An aspartate near the very start of the target's chain is the most distinctive residue of this site: three consecutive residues of the antibody's CDR-H3 close around it with hydrogen bonds. The target is a regulator of ribonuclease activity B domain-containing protein from Sphingomonas, and the binder is an antibody Fv. All structures here are modelled, and every effect on binding is a computational judgement rather than a measurement.

Target: MTDEQLAEHFAEDDTLLEHLAGDGDRHEIPRDVDVGFVGDPEKLEALADALEAQGWDADEVYEGDDGEHVLEVVREQAITRELIHALTAGMLQIAEKYGVTYDGWGCHLEAGTDH

Starting binder: VH: EVQLQQSGPELVQPGASVKISCKTSGYTSDLYYIHWVKQSHGKSLEWIGGILSSSGSASYKQSFKDKATLTVDKSSSTAYMELNSLTSEDSAVYYCATVTGKYWGQGTLVTVSA VL: DILLTQSPAILSVSPGERVSFSCRASQSVDFLLHWFQQRINGSPRLLIEYTDDLASGIPSRFSGSGSGTDFTLTINSVESEDIADYYCQQLGNPPLTFGSGTKLEIK

Predicted structure:
């Protein structure tokens, strides 16, 4: 993975984070963060085991509408810019290691109710 | 091939500011991310912050938020770090590096005279 | 901030020996750990990225292993050009941090 590819993904992350902030998200508050992968089901199952060892909750691999297989994993964390850049870099690298495709991250809006 | 060329050594007085440049070349696009790192004599490396060229958005280690300012000039493919209110504790070699760590500048020695 | 503790501070070995460098993190950094070499008067040089991926142009005598909190850099057969300081760096939990370093000396 090149420096340019990482910078491109970081720019996409920043755009999403700016939109969430504009909607009132408080990035420092932990929430469930979802990460998706697509690829061969046996490779996705091996990836699920590796990510569970790192503390992610992995869903069962399932087949989508177009016949591609999907793995979704969840872990609670904040979504500060630096944390999301670290997540993106790590997930891109582990996807490459297991021969699958990183399919992005997402979470619910967390506006917070306390100071 | 990506190359990072830093500005030359600086000898400055306490209380002054210094601005270090890091000119990038060899990218296939104008989209890049530059880290800045401090190394005091005989000490380990310390991350200062990083900057994304597309937005000029910077992140800083908390201890450097009031010390360092990162900027980028996309037209010249040059990243900058300005250090303000210099003290002898700021005397160090300062590096720029790419986000993967594959490419580093040659370092810029900053010496703050006592 | 994640503290990376490298031990020992100095390794002294003979040419041709196998040597291992330890890096321990104060909390898990998953696999997000790099190793750098720095020769005297030189810039840091990436050796190993993401725990065990050998960087381009690095001799195969270098290898990395570990996960979570415990990481190892190994040189299978030390050569005189390997005299340098060695640093680990984590990128799993901001801010990015570097280890204290281990100096390799040849007897």
């Amino acid at each position: 993975m090149t420096d340019e590819q990482l910078a491109e993904h970081f720019a996409e992350d920043d755009t999403l984070l700016e939109h969430l902030a504009g909607d009132g998200d408080r990035h420092e508050i932990p929430r469930d963060v979802d990460v998706g992968f697509v690829g061969d089901p046996e490779k996705l199952e091996a990836l699920a085991d590796a990510l569970e060892a790192q503390g992610w909750d992995a869903d069962e691999v399932y087949e989508g509408d177009d016949g591609e297989h999907v793995l979704e994993v969840v872990r609670e964390q904040a979504i500060t810019r630096e944390l999301i850049h670290a997540l993106t870099a790590g997930m891109l690298q582990i996807a490459e290691k297991y021969g699958v495709t990183y399919d992005g991250w997402g979470c619910h809006l967390e506006a917070g109710t306390d100071h | 091939e990506v190359q990072l060329q830093q500005s030359g050594p600086e000898l400055v007085q306490p209380g002054a500011s210094v601005k270090i440049s890091c000119k990038t070349s060899g990218y296939t696009s104008d989209l890049y991310y530059i880290h800045w790192v401090k190394q005091s004599h005989g000490k380990s490396l310390e991350w200062i912050g990083g900057i994304l060229s597309s937005s000029g958005s910077a992140s800083y280690k908390q201890s450097f938020k009031d010390k360092a300012t990162l900027t980028v000039d996309k037209s010249s493919s040059t990243a900058y770090m300005e250090l303000n209110s210099l003290t002898s504790e700021d005397s160090a070699v300062y590096y720029c590096a790419t986000v993967t760590g594959k490419y580093w500048g040659q370092g810029t020695l900053v010496t703050v005279s006592a | 901030d994640i503290l990376l503790t490298q031990s020992p501070a100095i390794l002294s070995v003979s040419p041709g020996e196998r040597v291992s460098f330890s890096c321990r993190a104060s909390q898990s950094v998953d696999f997000l750990l790099h190793w750098f070499q720095q020769r005297i008067n030189g810039s840091p040089r990436l050796l190993i990225e993401y725990t065990d991926d050998l960087a381009s142009g690095i001799p195969s005598r270098f290898s990395g292993s570990g996960s979570g909190t415990d990481f190892t850099l190994t040189i299978n057969s030390v050569e005189s050009e390997d005299i340098a300081d060695y640093y680990c760096q984590q990128l799993g939990n901001p801010p990015l941090t570097f280890g204290s370093g281990t100096k390799l000396e040849i007897k």

H: and L: mark the heavy and light chains, each numbered sequentially, and residues without a prefix belong to the target. The site is mostly helical. The heavy chain covers that aspartate, D3, along with nearby F10, and reaches across to R81 and E82. The light chain lies along L83 to K97 and also meets Q54 and R75. Each step modifies the parent, the best design so far.

## Step 1: H:Y33F and L:P94I

The binder is altered by H:Y33F and L:P94I, and its predicted grip loosens sharply. In the parent, H:Y33 rests against F10, and L:P94 against E82 and L83. The variant cannot be placed reliably, so the lost hydroxyl and the lost proline ring cannot be judged separately.

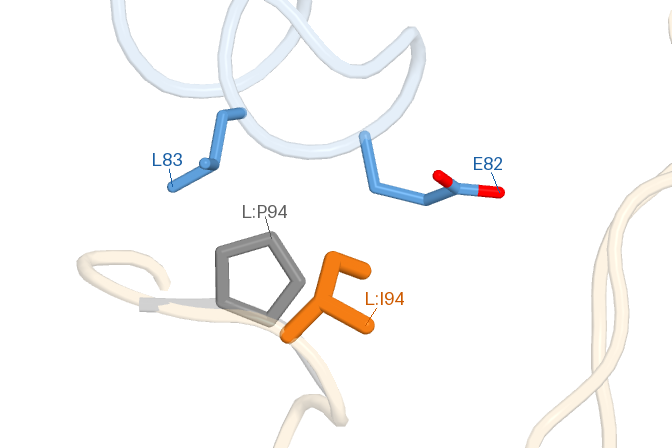
L:P94I overlaid on the parent's pose near E82 and L83, with the old side chain gray, the new one orange and target residues blue. These views use one predicted model apiece and draw its polar contacts as dashes; the text counts only contacts that most of the models share.

## Step 2: H:S29N and H:T100H

With H:S29N and H:T100H, the binding outlook is likely very negative. H:S29 only grazes E4, but H:T100 hydrogen-bonds to D3 through both backbone and side chain. A bulky histidine may not fit there, though with two substitutions and no dependable pose, that is a guess.

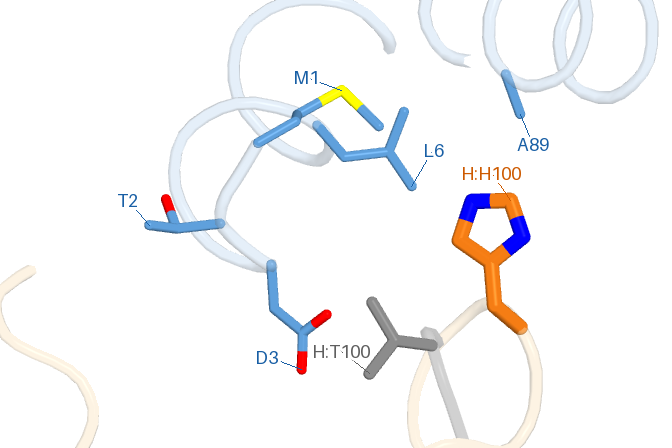
H:T100H with M1, T2, D3, L6 and A89.

## Step 3: L:P94S

Set against the parent, L:P94S is predicted to bind far more weakly. The serine in CDR-L3 touches T80 and L83 and hydrogen-bonds to E82, but H:S59 loses its bonds to R81 and E82. Proline's rigidity may keep this corner organized, which would also fit step 1.

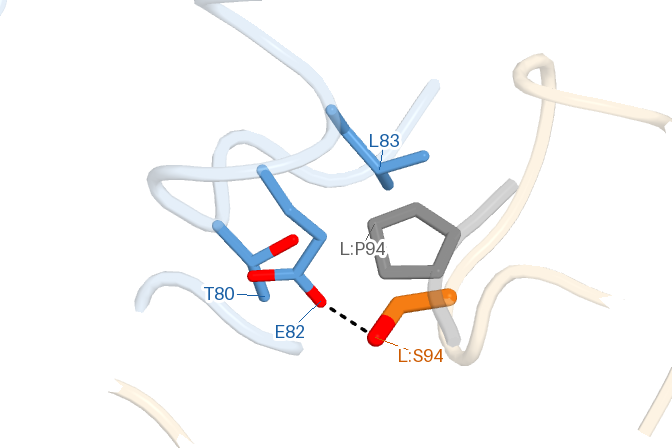
L:P94S near T80, E82 and L83, with the old binder overlaid on the new pose.

## Step 4: H:Y33L

Changing to H:Y33L gives a looser modelled hold. Leucine still meets F10, so the contacts alone do not explain the drop. Tyrosine's broad ring perhaps fills the space better.

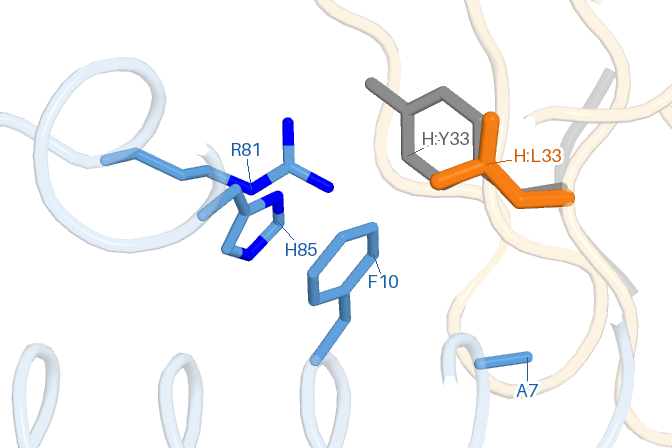
H:Y33L with A7, F10, R81 and H85.

## Step 5: H:S57L and L:L32Y

H:S57L and L:L32Y together tighten the predicted grip, and this variant becomes the parent. Both old side chains scarcely reached the target. Now H:L57 in CDR-H2 lies against D14 and R81, with a backbone hydrogen bond to R81, while L:Y32 in CDR-L1 covers G90 and bonds to Q54. Glycine leaves room on a helix for a large ring, and arginine's long stem suits leucine, so either may contribute.

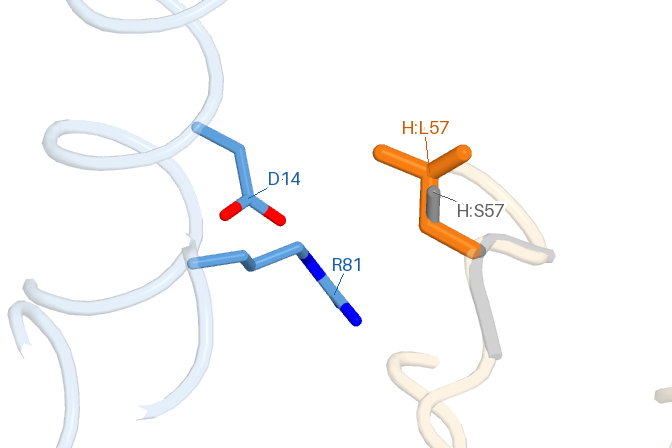
H:S57L with D14 and R81.

## Step 6: H:L31N and L:D30E

The binding outlook for H:L31N with L:D30E is likely positive, and both are carried forward. H:L31 leaned on A7 and the charged E8, whereas asparagine stays on A7 and hydrogen-bonds to its backbone. L:D30 touched Q54 in the parent, and the longer glutamate forms a salt bridge with R75. Both look like better polar matches, although L:Y32 loses its bond to Q54.

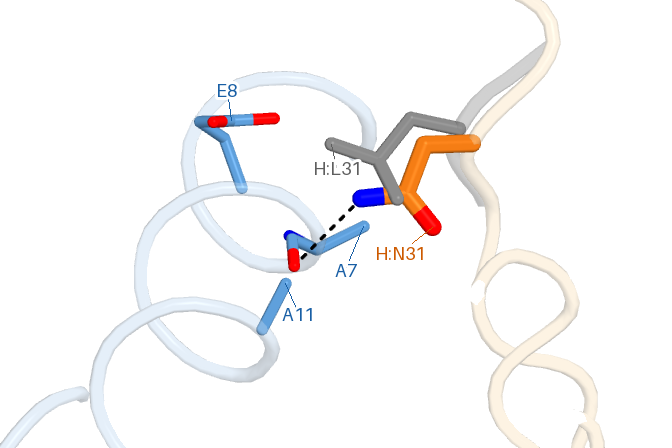
H:L31N with A7, E8 and A11.

## Step 7: H:S29N and H:S55T

The variant with H:S29N and H:S55T is computed to bind less well than the parent. H:N29 gains a backbone bond to E4, while H:N31 loses its bond to A7. Position H:55 stays at the fringe of D14. This exchange offers no clear explanation.

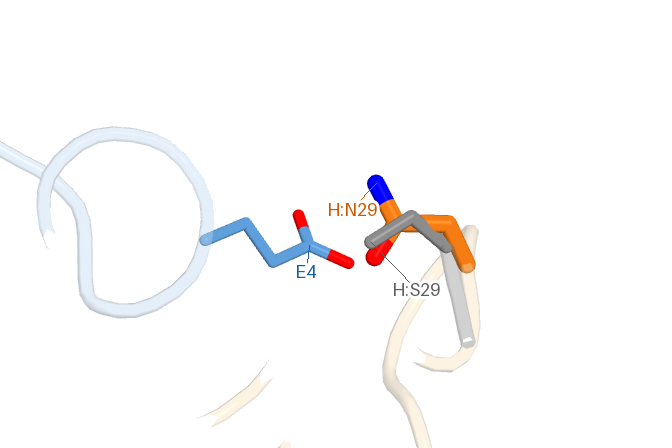
H:S29N with E4.

## Step 8: H:L57I and L:F31R

Substituting H:L57I and L:F31R leaves the predicted hold about the same, so the parent stays. Isoleucine still touches R81 but gives up the backbone bond and the D14 contact. Arginine keeps phenylalanine's contacts with Q54 and I94 and adds hydrogen bonds to Q93 and the G90 backbone. Gains and losses may cancel.

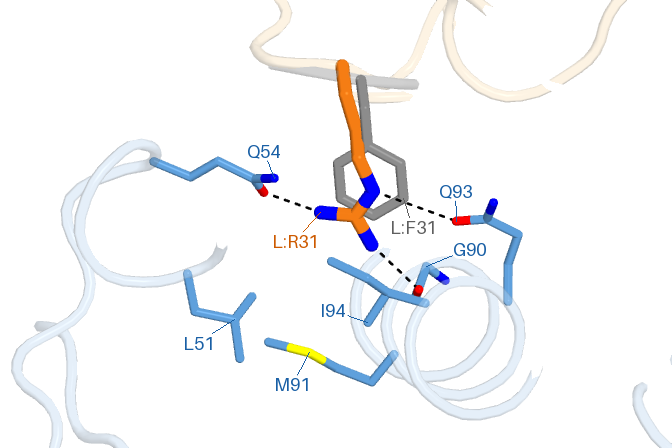
L:F31R with the target's L51, Q54, G90, M91, Q93 and I94.

## Step 9: H:D30N

H:D30N keeps the modelled grip much as it was and is not adopted. Neither side chain makes lasting contact with the target. Nearby, H:S29 gains bonds to E4 and H:Y27 reaches D3, while H:N31 lets go of the A7 backbone.

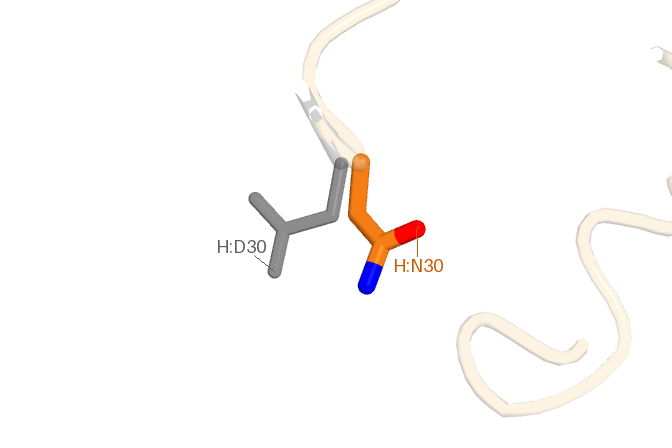
H:D30N, with no target residue close enough to draw.

## Step 10: H:D30N and H:S55T

For H:D30N plus H:S55T, the binding outlook is likely neutral, and neither is kept. Position H:30 remains out of contact, and H:T55 only brushes D14 and R81. The threonine seems harmless here, which casts suspicion on H:S29N in step 7.

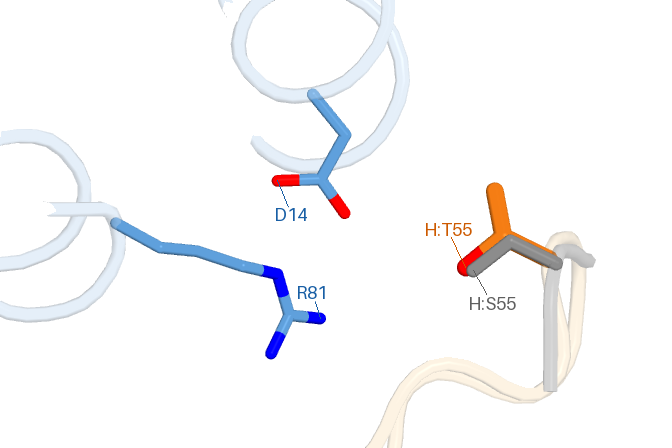
H:S55T with D14 and R81.

## Step 11: L:L91T

Compared with the parent, L:L91T is predicted to bind better, and it takes over. Both leucine and threonine hardly touch A86, so the benefit is probably indirect. L:Y32 gains a hydrogen bond to the A86 backbone, and H:Y27 gains contact with D3. A smaller residue in CDR-L3 may let the light-chain tyrosine settle against the helix.

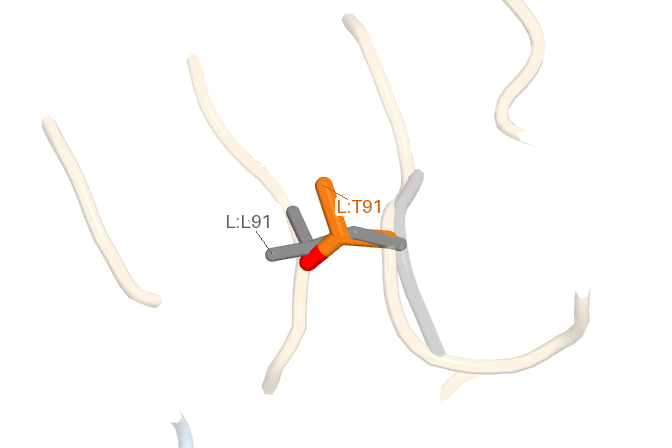
L:L91T, with no target residue near enough to show.

## Step 12: L:Y32P

The change L:Y32P makes the computed hold looser. Tyrosine covered A86 and G90 and bonded to the A86 backbone, while proline makes no lasting contact. L:F31 also slips from I94 to M91, and L:Y50 leaves G90. A few new contacts elsewhere apparently cannot replace the ring.

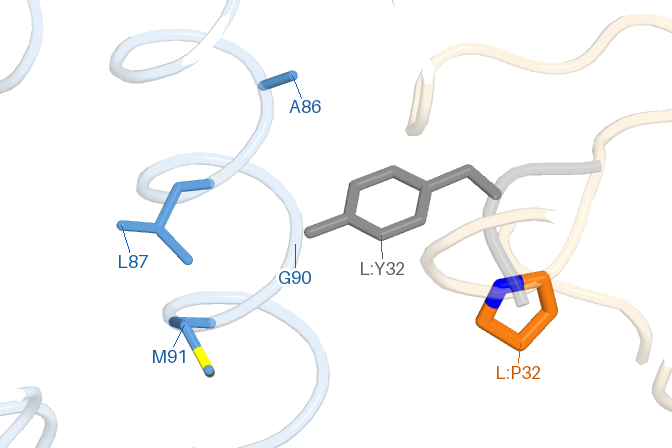
L:Y32P with A86, L87, G90 and M91.

## Step 13: H:A58Q and L:D53L

Altered by H:A58Q and L:D53L, the binder keeps roughly the same predicted grip, and the parent stands. H:Q58 gains a backbone bond to R81, which alanine only skimmed. In CDR-L2, L:L53 trades aspartate's hydrogen bond to Q93 for simple packing against it.

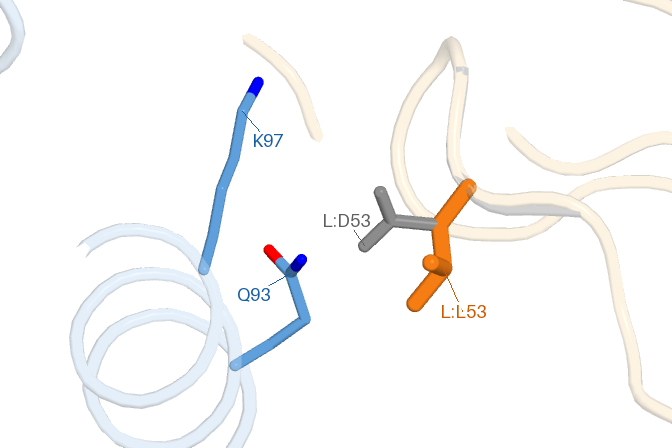
L:D53L with Q93 and K97.

## Step 14: H:Y27L and H:S59N

The binding outlook with H:Y27L and H:S59N is likely neutral, so both are left behind. Leucine keeps tyrosine's contact with E4 but not with D3, and H:V99 also stops packing against D3. Asparagine still bonds to R81 and touches E82, without serine's hydrogen bond to the latter. These small losses seem tolerable.

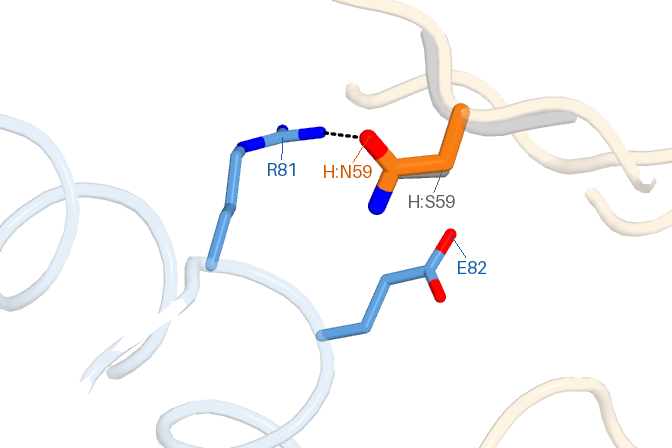
H:S59N with R81 and E82.

## Step 15: H:Y33K and L:F31V

Next to the parent, the variant with H:Y33K and L:F31V is expected to bind far worse. It has no reliable pose. Two rings go at once, one from F10 and one from Q54, G90 and I94. Lysine may be a poor partner for F10, and valine may be too short.

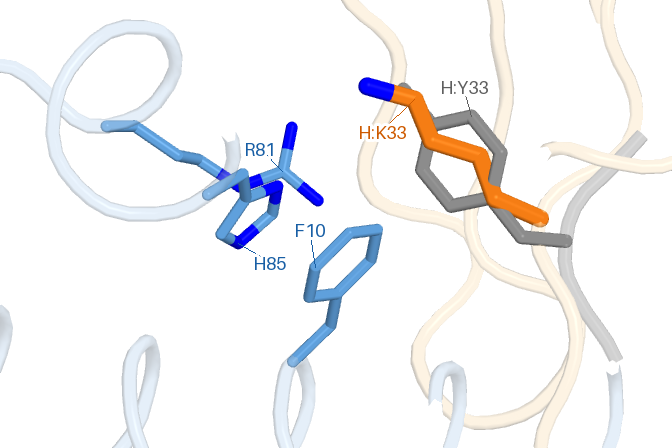
H:Y33K overlaid on the parent's pose near F10, R81 and H85.

## Step 16: L:E30D and L:Y32L

Restoring two starting residues with L:E30D and L:Y32L loosens the predicted hold. Aspartate keeps the R75 salt bridge, but leucine barely reaches A86 and G90 and lacks tyrosine's hydrogen bond. Together with step 12, this points to the tyrosine as the likelier loss.

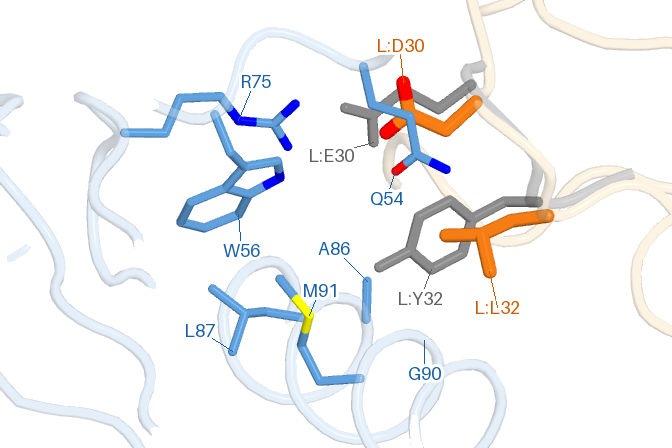
L:Y32L and L:E30D with Q54, W56, R75, A86, L87, G90 and M91.

## Step 17: H:Y27D and L:F31I

H:Y27D and L:F31I greatly loosen the predicted grip, leaving no trustworthy pose. Aspartate replaces a ring that lay against the acidic D3 and E4, inviting repulsion. Isoleucine may fail to span Q54, G90 and I94 as phenylalanine did. Either could be responsible.

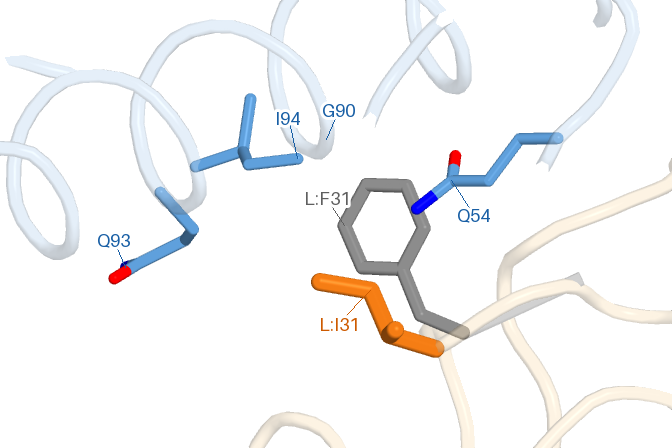
L:F31I with Q54, G90, Q93 and I94.

## What this target wants

The best design comes from step 11 and carries H:L31N, H:S57L, L:D30E, L:L32Y and L:L91T. It is predicted to bind far better than the start, with a confidently modelled interface.

Final binder: VH: EVQLQQSGPELVQPGASVKISCKTSGYTSDNYYIHWVKQSHGKSLEWIGGILSSSGLASYKQSFKDKATLTVDKSSSTAYMELNSLTSEDSAVYYCATVTGKYWGQGTLVTVSA VL: DILLTQSPAILSVSPGERVSFSCRASQSVEFYLHWFQQRINGSPRLLIEYTDDLASGIPSRFSGSGSGTDFTLTINSVESEDIADYYCQQTGNPPLTFGSGTKLEIK

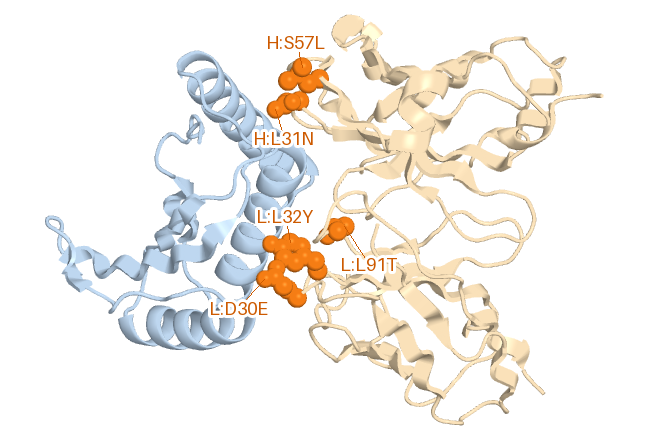
The whole final complex, with the target pale blue, the binder pale orange and side chains that differ from the start as orange spheres.

The predictions favor keeping the hydrogen bonds from H:T98, H:V99 and H:T100 to D3, and from H:T28 to E4. They favor tyrosine at H:33 against F10 and at L:32 over A86 and G90, with the smaller threonine at L:91. Proline is preferred at L:94 beside E82 and L83, where H:S59 also binds E82 and R81.

The best model pairs acidic L:E30 and L:D52 with R75 and K97, places polar H:N31 at the A7 backbone and lays H:L57 along R81. Position L:31 appears to need a large side chain that reaches Q54 and I94, such as phenylalanine or perhaps arginine.

The clearest substitutions to avoid, each predicted to weaken binding on its own, are H:Y33L, L:Y32P and L:P94S. Histidine at H:100, asparagine at H:29, an acid at H:27 and short branched residues at L:31 are also suspect, though each appears only alongside another change.